# Fitting an antibody to a DUF2493 domain protein

Let's begin with an arginine. It sits on a loop between helices, close to a tryptophan, and both chains of our antibody Fv touch it. It belongs to our target, a DUF2493 domain-containing protein from Planctomycetota.

Here is the target: MKTIIAGSRSIARISSRRWDYDQLATILNTAIAESGFKTTEVISGGAGGPDRAGEQWAARNGVPITVIKPDWKLGRGAGLIRNRELAAVGEALIALHDGESTGTQDMIDHMKAAGRPVHVVVLTA

And here is the starting antibody: VH: QVQLVQSGAEVKKPGASVKVSCKGSGYTSNEFFMHWVRQAPGQRLEWIGEIFVAEGITKYNQKFKGRVTLTVDISASTAYMELSSLRSEDTAVYYCARMDVDDPAKIALDIWGQGTLVTVSS VL: DVVMTQSPLSLPVTPGEPASISCRSSQSLRSSFGYTRLNWYLQKPGQSPQLLIYGASNRDSGVPDRFSGSGSGTDFTLKISRVEAEDVGVYYCMQSLQLPLTFGQGTKVEIK

In silico complex, binder last:
Amino acid sequence: MKTIIAGSRSIARISSRRWDYDQLATILNTAIAESGFKTTEVISGGAGGPDRAGEQWAARNGVPITVIKPDWKLGRGAGLIRNRELAAVGEALIALHDGESTGTQDMIDHMKAAGRPVHVVVLTA
Amino acid sequence: QVQLVQSGAEVKKPGASVKVSCKGSGYTSNEFFMHWVRQAPGQRLEWIGEIFVAEGITKYNQKFKGRVTLTVDISASTAYMELSSLRSEDTAVYYCARMDVDDPAKIALDIWGQGTLVTVSS
Amino acid sequence: DVVMTQSPLSLPVTPGEPASISCRSSQSLRSSFGYTRLNWYLQKPGQSPQLLIYGASNRDSGVPDRFSGSGSGTDFTLKISRVEAEDVGVYYCMQSLQLPLTFGQGTKVEIK
Repeated sequence: MKTIIAGSRSIARISSRRWDYDQLATILNTAIAESGFKTTEVISGGAGGPDRAGEQWAARNGVPITVIKPDWKLGRGAGLIRNRELAAVGEALIALHDGESTGTQDMIDHMKAAGRPVHVVVLTA
Repeated sequence: QVQLVQSGAEVKKPGASVKVSCKGSGYTSNEFFMHWVRQAPGQRLEWIGEIFVAEGITKYNQKFKGRVTLTVDISASTAYMELSSLRSEDTAVYYCARMDVDDPAKIALDIWGQGTLVTVSS
Repeated sequence: DVVMTQSPLSLPVTPGEPASISCRSSQSLRSSFGYTRLNWYLQKPGQSPQLLIYGASNRDSGVPDRFSGSGSGTDFTLKISRVEAEDVGVYYCMQSLQLPLTFGQGTKVEIK
């Protein structure tokens, strides 16, 4: 399935010392296994943190990657438009959630409303 | 912690130009909008324009079209606002303010510079 | 341009008492994605504005829970359940639905 891997870029903030990319790789491997999703393509929003960890997972596992970045010429709402484009392509969602991100929650809510599988991993320090 | 530090107060004559700087620190991404807002004495806040820092994409309030230029120097983490053909009514405190785009529920000016007083007098 | 109208423009308060500020917009502030683009700011004397409330009702990080926002469409309210001395200043509503960003006139809150 085409799996969206998403979450707040704040999860990988160096200054916060939350999680580095080696830790995210381990977390993501576990998340994919626990989801039961047979991921044959990774769909990424192209941001830092979980988005990038998903791209790295795809590269390590020889899985195709589709990256859809916001078109910032569209202005302040470009991220929301991009998230709807991700949902149009992606068949399932793995979300790495810090418990605070409304952007991550927006993606979760949208995929659930569309009746699509969602696996949420809540990351606490 | 994200901070925005602006250049110091300026005194200008009518017809001159002013260039206000806004240096940022504590952020790890250039993917945000920097906005410029002014407040004339006793007046409400007035939006001047925005620049998407990573790509230099600008949009301006039509009231300032032709007189305002927004730029960024990414290597210096500094945004600039230049206002030309100054008039006495341009006397105001000028603010830079960040609008982060990671959170679709939070389209707001969440971090503000300290303000730069620009005085235009003959 | 979206016109933002606040009332009252001046609000003298006694510490410990509630305060309420109204903001009205000339058009709905609900985006096509269902987000409300109404924000509240406090400008304390001699300071730059600071974000209090975004999306009509969400407190920004570090904002005390005595501040609450409500409303939808074109009518919005900021409430302070118990005013403290540090709450004096000018309160602004602002719409971020469309450019130009527009602010209300401000409501000056001061101690009686």

Every structure and outcome here is a computational prediction, and none comes from an assay. Antibody residues always carry VH or VL, unprefixed residues are the target's, and numbering runs sequentially along each chain. Our arginine is Arg76, and the tryptophan is Trp72.

## Step 1: VH Phe52 to Asp, VH Ile107 to Val, VL Tyr35 to His, VL Ser96 to Phe

With these four mutations, the design ranks far worse than the start. Originally, VH Phe52 lies against Trp72, VH Ile107 meets Arg76, VL Ser96 grazes that arginine, and VL Tyr35 touches Leu80 and hydrogen-bonds to Asp106. The variant cannot be placed reliably, so we cannot trace its contacts or blame any one mutation.

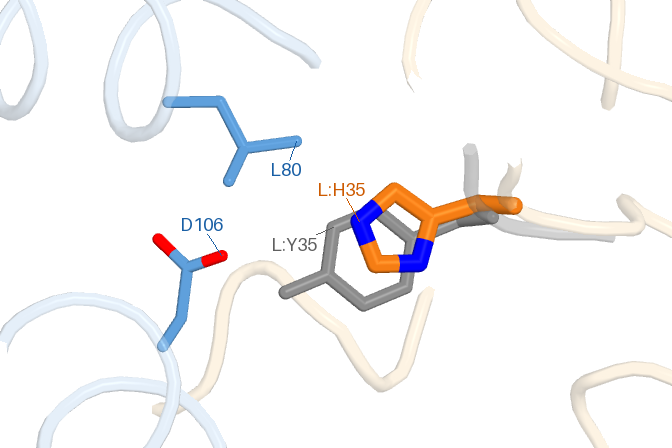
VL Tyr35 to His, overlaid on the earlier pose near Leu80 and Asp106, with the old side chain gray, the new one orange and target residues blue. The close-ups each come from a single predicted structure, whose polar contacts are dashed; only those that persist from model to model count as bonds in the text.

## Step 2: VH Ile107 to Phe

Changing VH Ile107 to Phe, in CDR-H3, is expected to enhance affinity. The ring keeps the contact with Arg76 and also reaches Gly77. The VL Ser96 backbone gains a hydrogen bond to Arg76, although VH Glu50 loses its salt bridge there. A broad, flat side chain plausibly covers this loop better. We carry it forward.

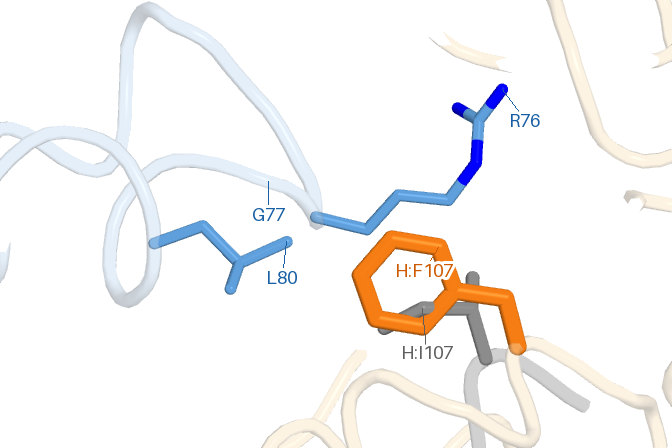
VH Ile107 to Phe, with Arg76, Gly77 and Leu80.

## Step 3: VH Thr28 to Asp, VH Val101 to Thr, VH Asp103 to Gly, VH Lys106 to Met

Together, these mutations rank higher than the best design so far. In CDR-H1, VH Asp28 turns a glancing contact with Arg13 into packing and hydrogen-bonds to the Ile14 backbone. In CDR-H3, VH Thr101 stays against Trp72 and adds a hydrogen bond to Arg9. VH Gly103 bonds to Thr102 through its backbone, replacing the aspartate's side-chain bond, and VH Met106 rests on Thr102, where lysine had no stable contact.

Glycine's flexibility may help the backbones meet, but the credit belongs to the group. We keep all four.

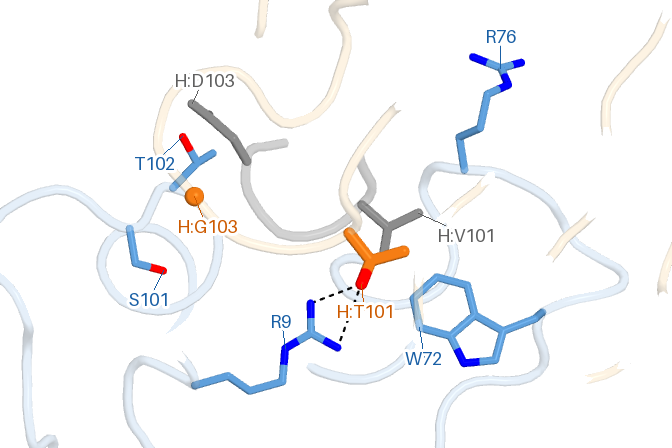
VH Asp103 to Gly and VH Val101 to Thr, with Arg9, Trp72 and Thr102.

## Step 4: VH Ser29 to Thr, VH Met99 to Val, VH Thr101 to Val, VH Gly103 to Asp

With this set, the modelled interface deteriorates sharply. The two reversions remove the VH Thr101 hydrogen bond to Arg9 and the VH Gly103 backbone pairing with Thr102. VH Val99 still meets Arg76, while VH Thr29 loses a faint contact with Arg9. The lost hydrogen bonds may matter, though nothing here isolates them.

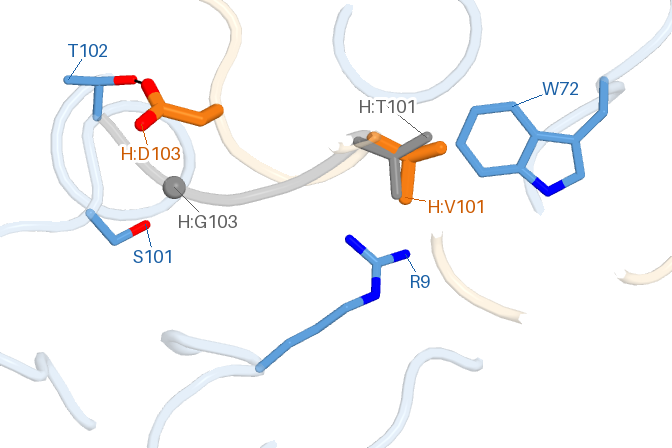
VH Thr101 to Val and VH Gly103 to Asp, with Arg9, Trp72, Ser101 and Thr102.

## Step 5: VH Asp102 to Ile

VH Asp102 to Ile is expected to reduce affinity greatly. This CDR-H3 aspartate hydrogen-bonds to Ser101 and the Arg9 backbone. Isoleucine leans on Arg9 and bonds to Ser101 and Gly103 through its own backbone, but its side chain accepts no hydrogen bonds. This polar spot seems to want the carboxylate.

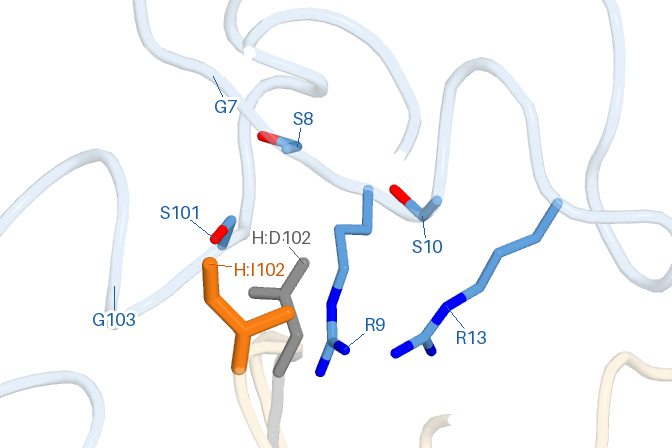
VH Asp102 to Ile, with Arg9, Ser101, Gly103 and their neighbours.

## Step 6: VH Phe33 to Met

Mutating VH Phe33 to Met, in CDR-H1, ranks far lower. The ring spans Trp72, Gly75 and Arg76, whereas methionine holds only Arg76. A flexible chain apparently cannot replace that flat face.

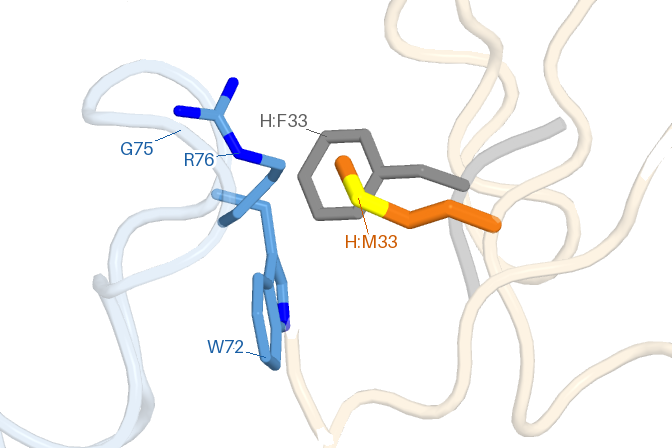
VH Phe33 to Met, with Trp72, Gly75 and Arg76.

## Step 7: VH Lys59 to Leu

In CDR-H2, VH Lys59 to Leu is expected to hurt considerably. Lysine donates a hydrogen bond to the Lys73 backbone. Leucine, shorter and without a side-chain donor, finds no lasting contact, which probably explains the drop.

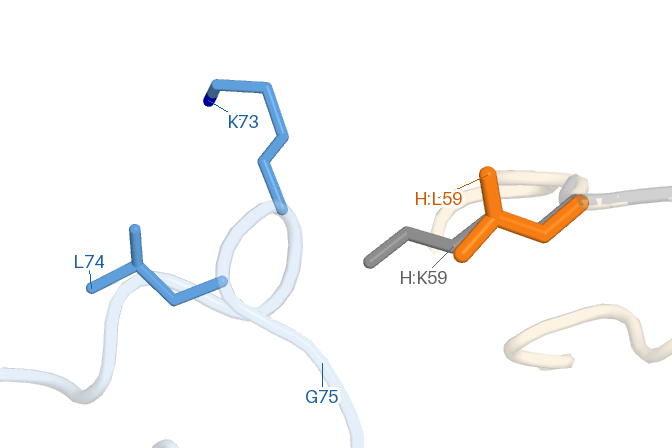
VH Lys59 to Leu, with Lys73, Leu74 and Gly75.

## Step 8: VH Phe52 to Arg, VH Asp100 to His, VL Phe33 to Gln, VL Leu99 to Trp

This combination ranks much worse. Beforehand, VH Phe52 touches Trp72, VH Asp100 forms salt bridges with Arg9 and Arg13, VL Phe33 covers Leu80, Ile81 and Arg84, and VL Leu99 meets Arg76. Afterward, no trustworthy arrangement emerges. Losing aromatic packing and an acid could both contribute.

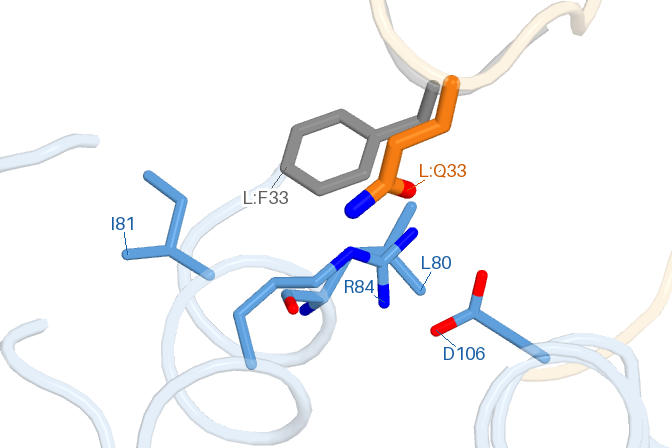
VL Phe33 to Gln, overlaid on the earlier pose near Leu80, Ile81, Arg84 and Asp106.

## Step 9: VH Glu55 to Phe

VH Glu55 to Phe, in CDR-H2, ranks lower. Glutamate only brushes Trp72, while phenylalanine settles against it. So notice that added contact need not help. Perhaps losing negative charge near a basic site costs more than the ring gains.

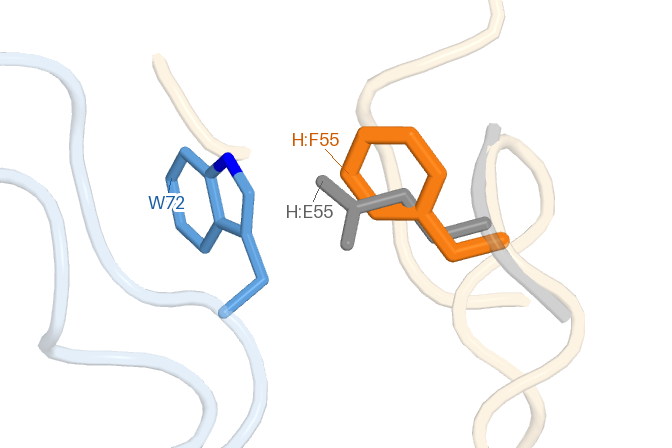
VH Glu55 to Phe, with Trp72.

## Step 10: VH Phe33 to Val

With VH Phe33 to Val, the modelled interface deteriorates badly. Valine keeps none of the ring's contacts with Trp72, Gly75 and Arg76, presumably because it is too short. VH Phe52 picks up Gly75 and Arg76, evidently without making up the loss.

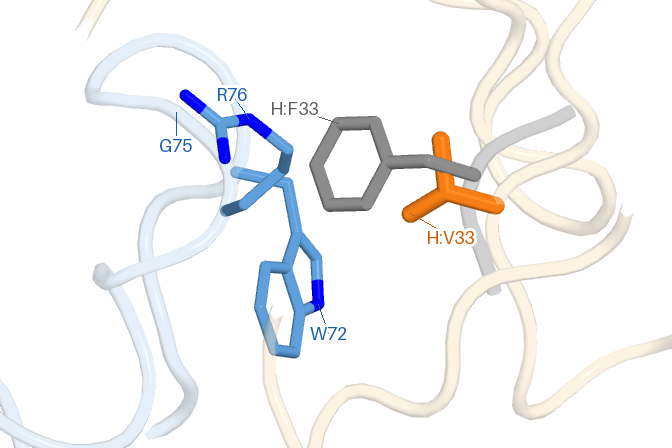
VH Phe33 to Val, with Trp72, Gly75 and Arg76.

## Step 11: VH Phe33 to Glu

VH Phe33 to Glu is expected to reduce affinity steeply. You might imagine the acid pairing with Arg76, but the variant has no dependable placement. As with methionine and valine, the missing ring is the likely problem.

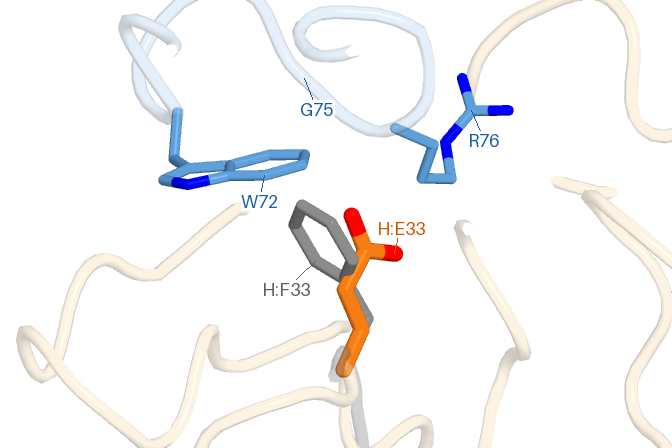
VH Phe33 to Glu, overlaid on the earlier pose near Trp72, Gly75 and Arg76.

## Step 12: VH Ser29 to Phe

In CDR-H1, VH Ser29 to Phe is expected to help. Serine just grazes Arg9, and phenylalanine has no consistent target contact. Meanwhile, VH Thr101 loses its bond to Arg9, and VH Gly103 its backbone-to-backbone bond with Thr102. The contacts do not explain this gain. It becomes the best design so far.

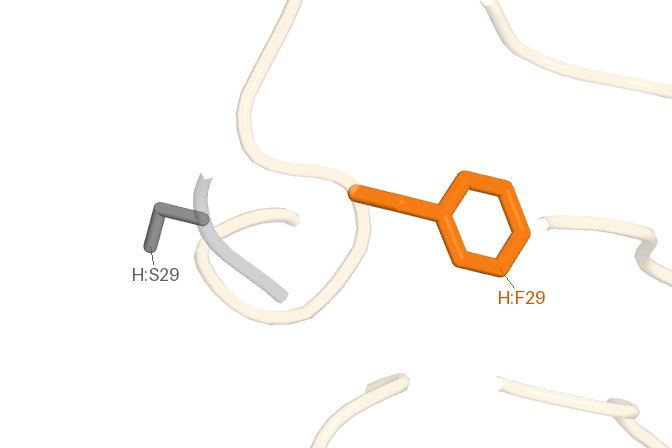
VH Ser29 to Phe, with the old binder overlaid on the new pose and no target residue near enough to draw.

## Step 13: VH Met106 to Tyr

The design with VH Met106 to Tyr ranks far lower. Tyrosine retains Thr102, reaches Leu80 and hydrogen-bonds to the Arg76 backbone. However, VH Phe107 loses Leu80, and VH Glu31 loses its salt bridge to Arg9. The larger side chain may gain its contacts at the expense of others.

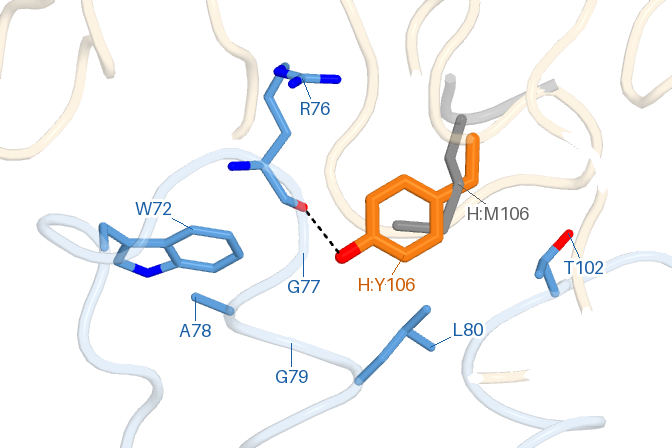
VH Met106 to Tyr, with Arg76, Leu80, Thr102 and their neighbours.

## Step 14: VH Glu55 to Arg

VH Glu55 to Arg is expected to hurt substantially. The light touch on Trp72 disappears, and elsewhere VH Asp28 loses its Ile14 hydrogen bond while gaining a salt bridge to Arg13. Both replacements here remove an acid, and reversing the charge costs more, which suggests an electrostatic cause.

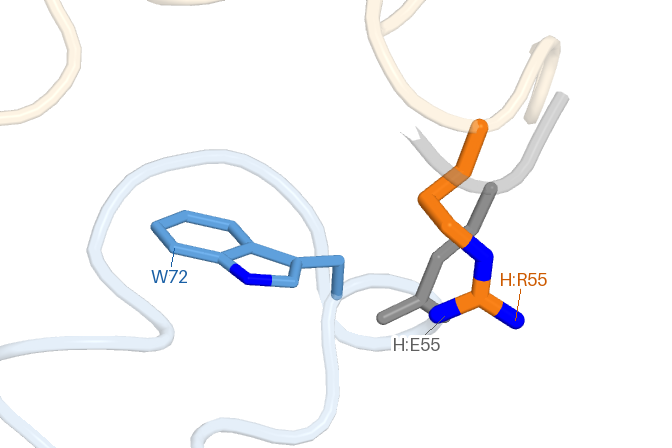
VH Glu55 to Arg, with Trp72.

## Step 15: VH Asp100 to Asn

In CDR-H3, VH Asp100 to Asn ranks far worse. The salt bridge to Arg13 fades to a marginal contact. Because asparagine is nearly the same size, lost charge is the likeliest reason.

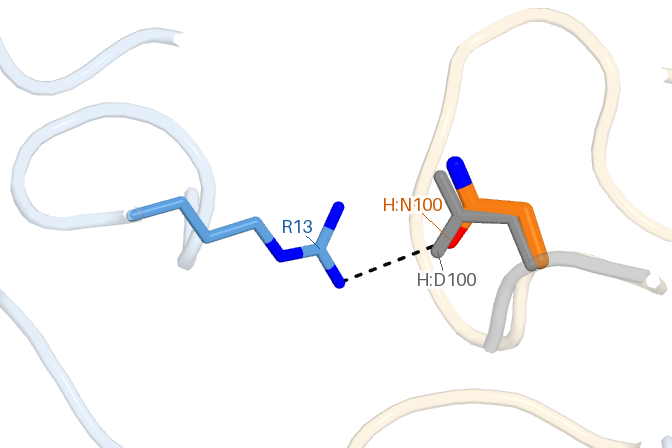
VH Asp100 to Asn, with Arg13.

## The resulting design

The overall best comes from step 12 and ranks far better than the start, with a confidently predicted interface. Its mutations, all in VH, are Thr28 to Asp, Ser29 to Phe, Val101 to Thr, Asp103 to Gly, Lys106 to Met and Ile107 to Phe.

Here is its sequence: VH: QVQLVQSGAEVKKPGASVKVSCKGSGYDFNEFFMHWVRQAPGQRLEWIGEIFVAEGITKYNQKFKGRVTLTVDISASTAYMELSSLRSEDTAVYYCARMDTDGPAMFALDIWGQGTLVTVSS VL: DVVMTQSPLSLPVTPGEPASISCRSSQSLRSSFGYTRLNWYLQKPGQSPQLLIYGASNRDSGVPDRFSGSGSGTDFTLKISRVEAEDVGVYYCMQSLQLPLTFGQGTKVEIK

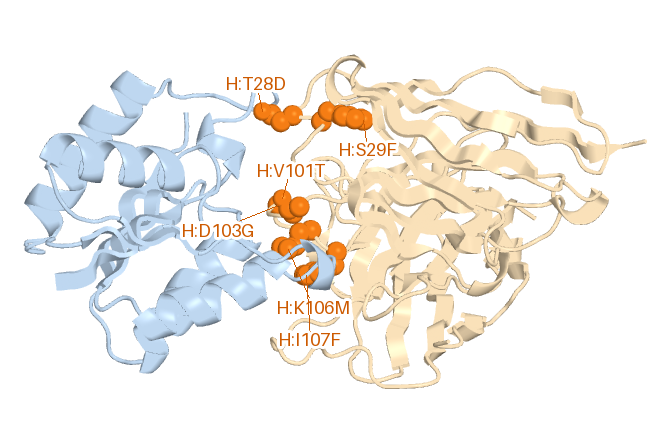
The whole final complex, with the target pale blue, the binder pale orange and side chains that differ from the start as orange spheres.

## What this target wants

Around Trp72 and Arg76, the predictions favor aromatic faces at VH Phe33 and VH Phe107, with VH Lys59 donating a hydrogen bond to the Lys73 backbone. Near Arg9 and Arg13, they favor acids: VH Asp100 for a salt bridge and VH Asp102 for hydrogen bonds.

VH Asp28, VH Thr101, VH Gly103 and VH Met106 are favored as a group, and VH Phe29 for reasons we cannot see. VH Phe52 on Trp72, and VL Phe33 and VL Tyr35 around Leu80, add aromatic packing, though none is tested alone.

The predictions argue against giving up the VH Phe33 ring or the VH Lys59 donor, placing tyrosine at VH 106, and removing the acids at VH 55, 100 or 102, even when the replacement makes new contacts.